# Nanobody substitutions against a Mycoplasma thioredoxin family protein

The target was a thioredoxin family protein from *Mycoplasma*. The site studied ran from a group of loops, across an adjoining strand, to the C-terminal helix.

Target sequence: MIHNDLTKQDVFSFLDNSKGVKLLVFYTDWCGPCKMLYANTLTELDQKDNVEILRVNIDKNRDFAREMNITSIPYIQIYKDAKYVTALSGYLPYSELKSVLDKVSKE

Starting nanobody, 122 residues: QVQLVESGGGVVQPGRSLRLSCAASGFVSDNQPMGWYRQAPGKQRELVASILAALDLTNYADSVKGRFTISRDNSKNTMYLQMNSLKPEDTAVYYCATGGGVSLDGTPRKHWGQGTQVTVSS

Structure prediction before any mutation:
Amino acid sequence: MIHNDLTKQDVFSFLDNSKGVKLLVFYTDWCGPCKMLYANTLTELDQKDNVEILRVNIDKNRDFAREMNITSIPYIQIYKDAKYVTALSGYLPYSELKSVLDKVSKE
Amino acid sequence: QVQLVESGGGVVQPGRSLRLSCAASGFVSDNQPMGWYRQAPGKQRELVASILAALDLTNYADSVKGRFTISRDNSKNTMYLQMNSLKPEDTAVYYCATGGGVSLDGTPRKHWGQGTQVTVSS
Repeated sequence: MIHNDLTKQDVFSFLDNSKGVKLLVFYTDWCGPCKMLYANTLTELDQKDNVEILRVNIDKNRDFAREMNITSIPYIQIYKDAKYVTALSGYLPYSELKSVLDKVSKE
Repeated sequence: QVQLVESGGGVVQPGRSLRLSCAASGFVSDNQPMGWYRQAPGKQRELVASILAALDLTNYADSVKGRFTISRDNSKNTMYLQMNSLKPEDTAVYYCATGGGVSLDGTPRKHWGQGTQVTVSS
């Protein structure tokens, strides 16, 4: 499920004591590669793999983006069982991001 | 800023091999995917192979699986594409690229090389 327009507190609420793999995606509405990621990659992950996706618009959450040291977008953080695993910078097509999630799920 | 320079293209007969190199002249994070793309005349640019060093993950287009191998040598800041059993269908301009993105001020961070021609013909 894709959750748009989340705040820092929303993200914390989704992750706290959560199970499974979740994506935290930082974006803006003006970012071309972010639009491609959403339309092509995140939508397909949501449809085929039922991945929970948390999207934060950094123009509406600048303090949170600063705390997370976001310098470029799209920026994708991966959590498993409420713990940070890794981050990916930039656009990835579905097959690439799916491969990452499959690897993270096995560990 | 990152500059990418491809090399290793050429004209070869079907069944032969080529090795493409993509030298980067700047920092490319292990979290940033890198890849090889190709564009044949009159067609859209397509992903051939990609590598994500942070997770030691590679992916390939179905048309090249088993024939092409992507690798990265971080000590030389260079990405390679080993192309075996080449077919006429592999004829294209091959580009290396880093994953696309923008800085918070709107500056593009997607970096493409200028391309190297691979021609497979008898």

Residues are numbered sequentially along each chain, without an antibody numbering scheme. All structures were computed, so every effect on binding is a prediction rather than a measurement.

## CDR1 and the target's strands

Round 1 made the substitution S29D in the binder's CDR1, which scored above the start and became the running best. Neither serine nor aspartate kept a steady contact with the target, so the contacts did not explain the gain.

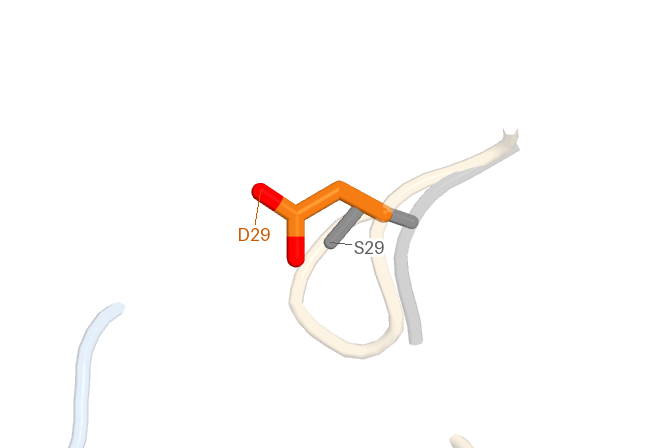
S29D, with no target residue near enough to draw; close-ups show the old side chain in gray, the new in orange and target residues in blue. Dashes in these pictures mark polar contacts in a single prediction; the discussion ignores those that don't recur across predictions.

Round 2 combined N31E and P33L. The modelled interface improved, and both were carried forward. Binder N31 had rested against target A87 and hydrogen-bonded to its backbone. The longer glutamate instead hydrogen-bonded to target Y75 and lay against Y75, A87 and L88, keeping the backbone bond to S89. At binder position 33, proline had touched target L92, whereas leucine met E96. Contacts also shifted in the other CDRs, and this round alone could credit neither substitution.

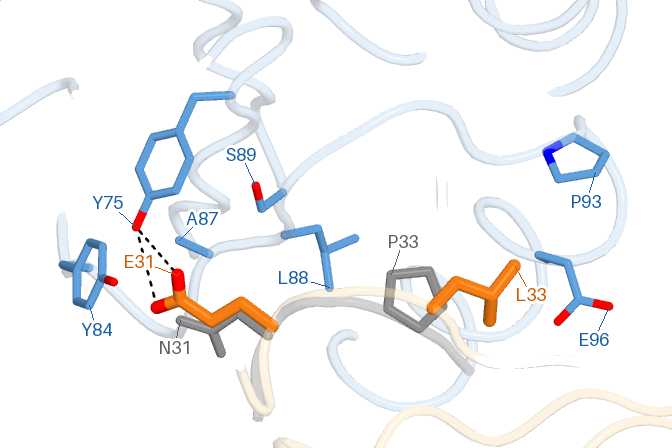
N31E and P33L among target residues including Y75, A87, L88 and E96.

Round 3 tried the reversion E31N, which was predicted to bind more weakly than the running best. Asparagine also hydrogen-bonded to target Y75 but lost the packing against Y75 and L88. Glutamate therefore mattered in its own right, probably in part through its longer reach.

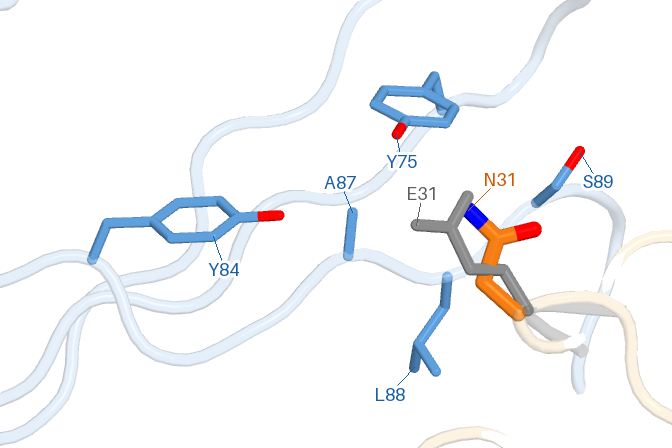
E31N beside target Y75, A87, L88 and S89.

## CDR1 and CDR2 along the helix and strand

In round 4, N59R in CDR2 scored about level with the running best and was not kept. Asparagine had hydrogen-bonded to target E96 and S99. Arginine kept the S99 bond, formed a salt bridge with E96 and reached S95. The cost of desolvating and ordering a long, charged side chain may have offset these gains.

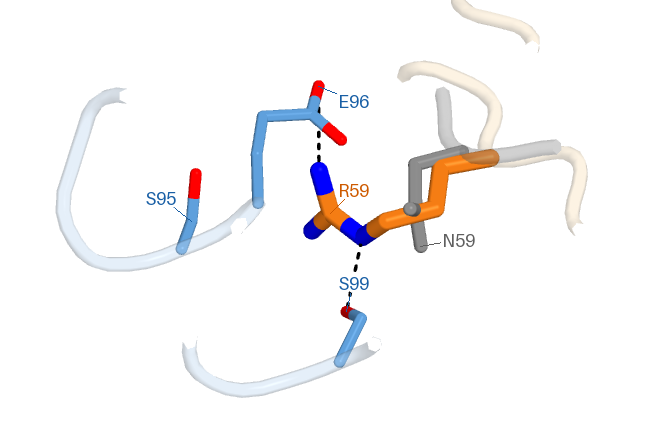
N59R with target S95, E96 and S99.

L33K, in round 5, left predicted affinity essentially unchanged, so leucine stayed. Lysine added a salt bridge to target E96 and contact with L92, but binder N59 lost its own hydrogen bond to E96. The binder may simply have traded one partner of that carboxylate for another.

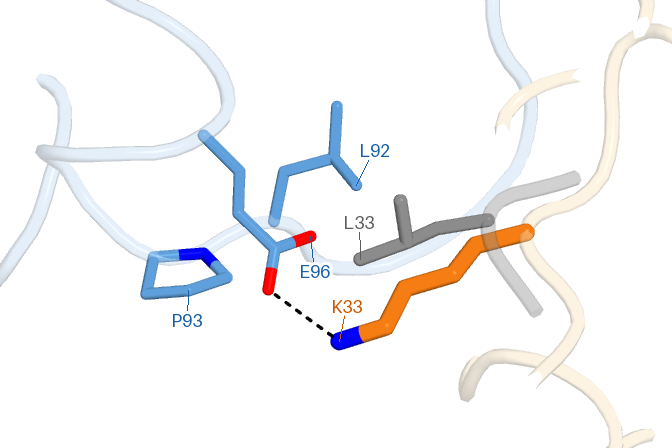
L33K with target L92, P93 and E96.

Round 6 introduced E31Y, which was expected to reduce affinity. Tyrosine preserved the contacts with target A87, L88 and S89 but neither bonded to nor packed against Y75. A rigid ring seemed a poor replacement for a flexible hydrogen-bond acceptor.

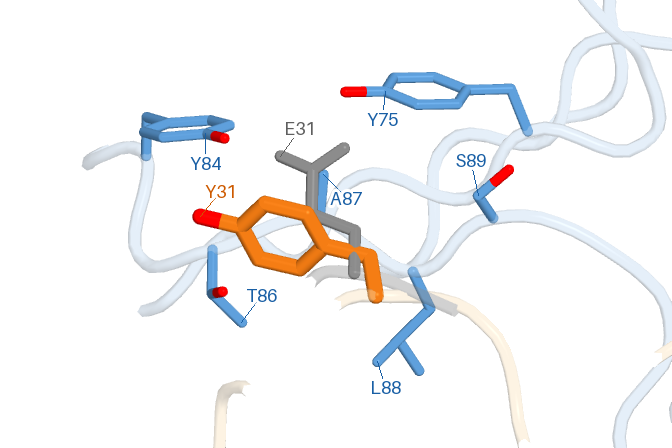
E31Y near target Y75, A87, L88 and S89.

## CDR3 and the target's loops

Round 7 paired N59G with L104D and scored far below the running best. Binder L104 had nestled against target I58, T71 and I73, with a backbone bond to T71. The variant could not be placed reliably, so its contacts were unknown. Aspartate would bring charge to a largely nonpolar patch, and glycine would remove the side chain that bonded to the target helix. Either could have contributed.

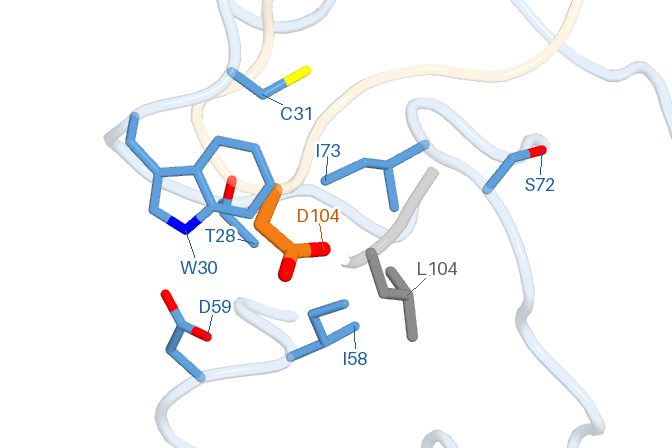
L104D, with the variant laid onto the earlier pose, near target W30, I58 and I73.

With G100M and R109F in round 8, the modelled interface deteriorated sharply. Binder G100 had made a backbone hydrogen bond with target Y91, and binder R109 had hydrogen-bonded to and touched target S72. No dependable binding arrangement emerged, and the two effects could not be separated.

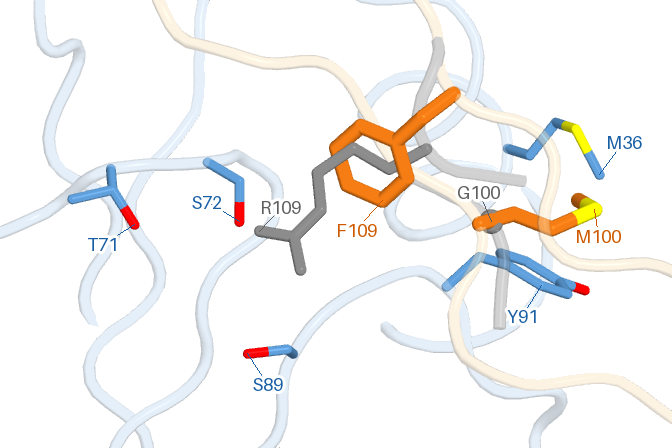
G100M and R109F with target M36, S72, S89 and Y91.

Round 9 tested L104Q alone, and the variant was predicted to bind far more weakly. Glutamine held none of leucine's contacts, and the nanobody adopted a different pose. Since the two side chains are similar in size, the patch around target I58 and I73 appeared to need a nonpolar partner.

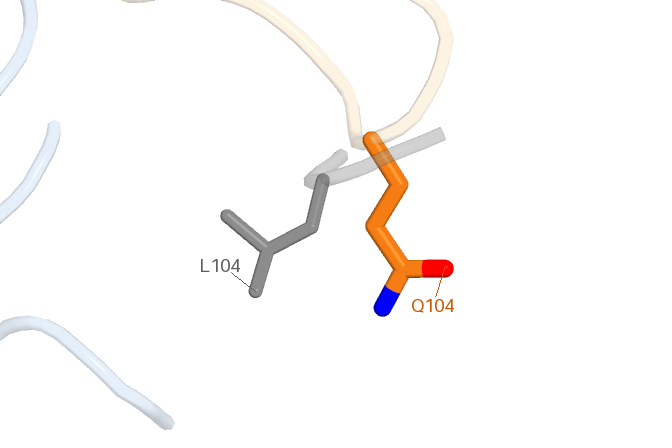
L104Q, with the old binder laid onto the new pose and no target residue near enough to draw.

Round 10 joined E31I to V102Y, a pair expected to reduce affinity greatly. Binder V102 had fitted against target W30, C31, P33 and I73, bonding to the backbone of I73. The variant's pose was uncertain. Tyrosine may have been too bulky for that space, but isoleucine also removed the group that bonded to target Y75.

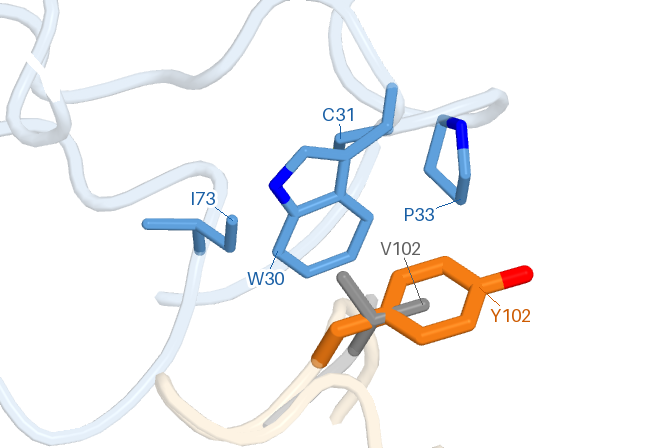
V102Y with target W30, C31, P33 and I73.

In round 11, G100L with S103T scored below the running best. Leucine kept the backbone bond to target Y91 and added packing against target P33 and M36, while binder residue 103 only grazed the target in either form. Elsewhere, binder E31 lost its packing against target Y75 and L88, among other shifts. The added bulk may have disturbed the wider fit, although neither substitution was tested alone.

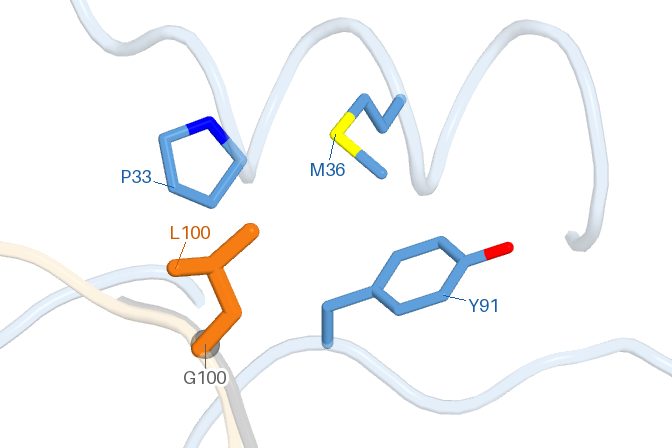
G100L with target P33, M36 and Y91.

Round 12 combined A54L with R109F and was predicted to bind much more weakly. Binder A54 had made no lasting contact, whereas R109 had engaged target S72. Again there was no trustworthy pose. Sharing R109F with round 8 cast suspicion on that substitution without isolating it.

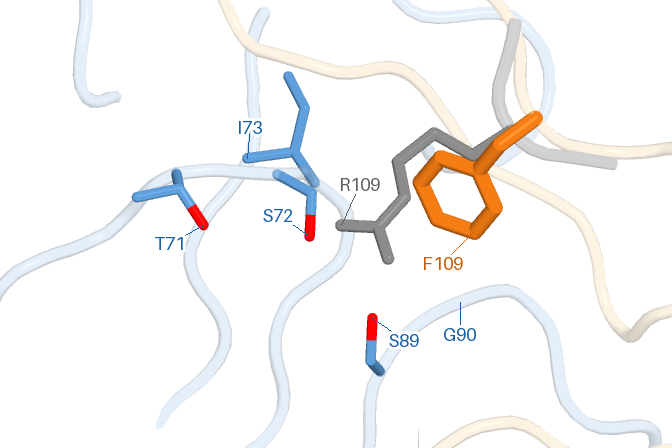
R109F near target T71, S72 and S89.

## Polar contacts of CDR2 and CDR1

Round 13 made N59T, and the modelled interface deteriorated. Threonine retained the hydrogen bond and packing with target E96 but lost the bond to S99. Asparagine and arginine had each reached both residues, suggesting that the short, branched threonine spanned this stretch of helix less well.

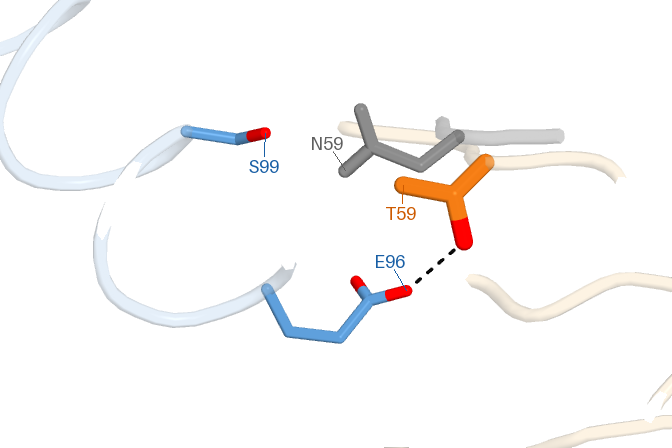
N59T with target E96 and S99.

E31L, in round 14, scored far below the running best. No reliable pose remained from which to read contacts. Leucine's side chain cannot hydrogen-bond to target Y75, and together with the asparagine and tyrosine variants this suggested that the position needed both suitable reach and a well-placed polar group.

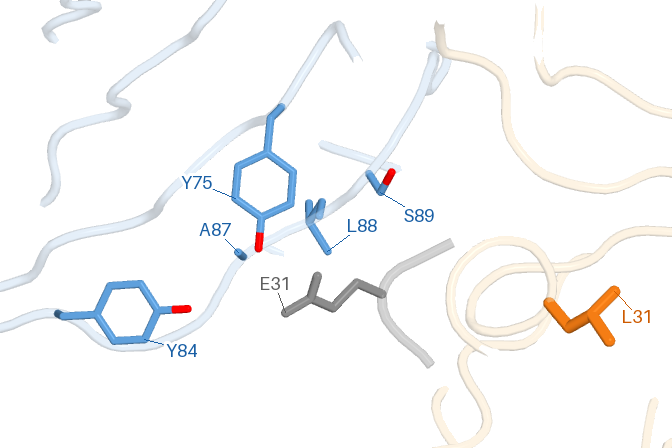
E31L, with the variant laid onto the earlier pose, near target Y75, A87 and L88.

## The C-terminal half of CDR3

Round 15 introduced K110E, which was predicted to bind far more tightly and became the running best. Neither residue touched the target consistently, so direct contacts offered no explanation. The charge reversal might have altered longer-range electrostatics or the conformation of CDR3.

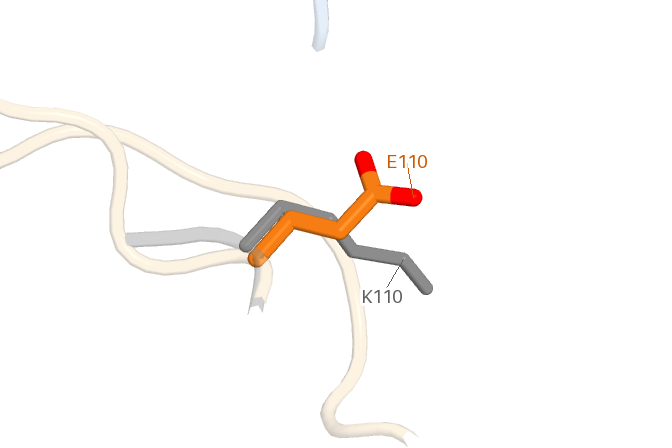
K110E, with no target residue close enough to be shown.

In round 16, R109Y was expected to reduce affinity severely relative to the new running best. Tyrosine lay against target S72, as arginine had, and even added a hydrogen bond to it, leaving the loss unexplained by contacts. Alongside both R109F variants, it hinted that an aromatic ring could not replace arginine's charge or flexibility.

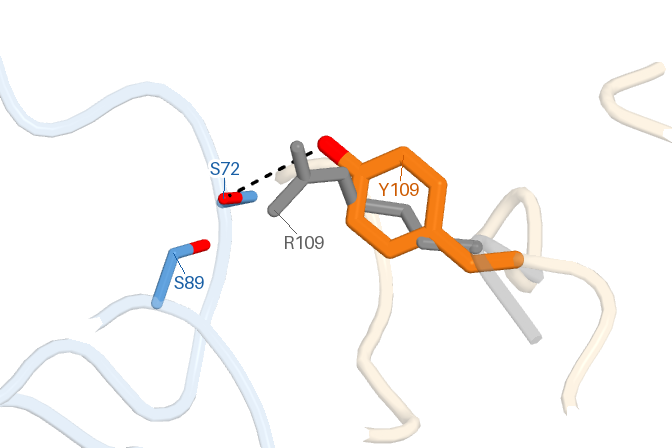
R109Y with target S72 and S89.

Round 17 tried L104V, which scored about the same as the running best and was not adopted. Valine kept the contacts with target I58 and T71, including the backbone bond, and touched I70 in place of I73. The patch evidently tolerated a smaller side chain that remained nonpolar.

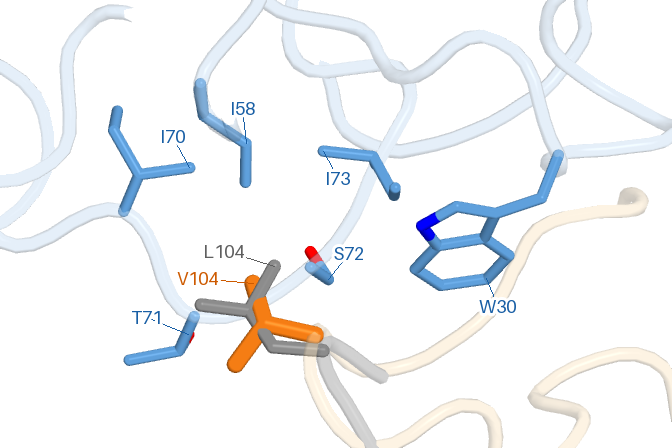
L104V with target I58, I70, T71 and I73.

## The whole interface

The best design overall came from round 15. It carried S29D, N31E, P33L and K110E, scored far above the start and had a confidently modelled interface.

Final sequence: QVQLVESGGGVVQPGRSLRLSCAASGFVDDEQLMGWYRQAPGKQRELVASILAALDLTNYADSVKGRFTISRDNSKNTMYLQMNSLKPEDTAVYYCATGGGVSLDGTPREHWGQGTQVTVSS

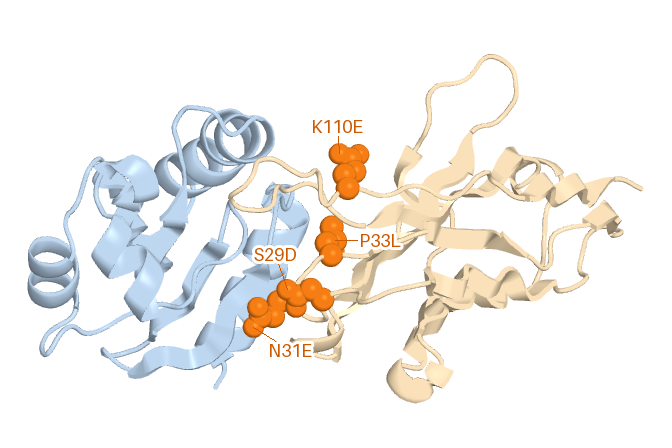
The final complex, with the target pale blue, the binder pale orange and side chains that differ from the start as orange spheres.

Along the target's strands, the predictions favored glutamate at binder position 31, reaching target Y75, A87 and L88. Around the helix, binder L52, L55 and L57 supplied nonpolar packing and S50 bonded to target E96, although none of these was varied. Binder position 33 accepted leucine or lysine, and position 59 asparagine or arginine, with no clear reward for a salt bridge.

In CDR3, the predictions favored an aliphatic residue at 104 and arginine at 109. Binder G100 and V102 provided backbone hydrogen bonds, though the case for keeping them small rested on paired substitutions. Acidic residues were preferred at binder positions 29 and 110 despite making no steady contact. The choices to avoid, according to the models, were nonpolar or aromatic residues at 31, threonine at 59, polar residues at 104 and aromatic rings at 109.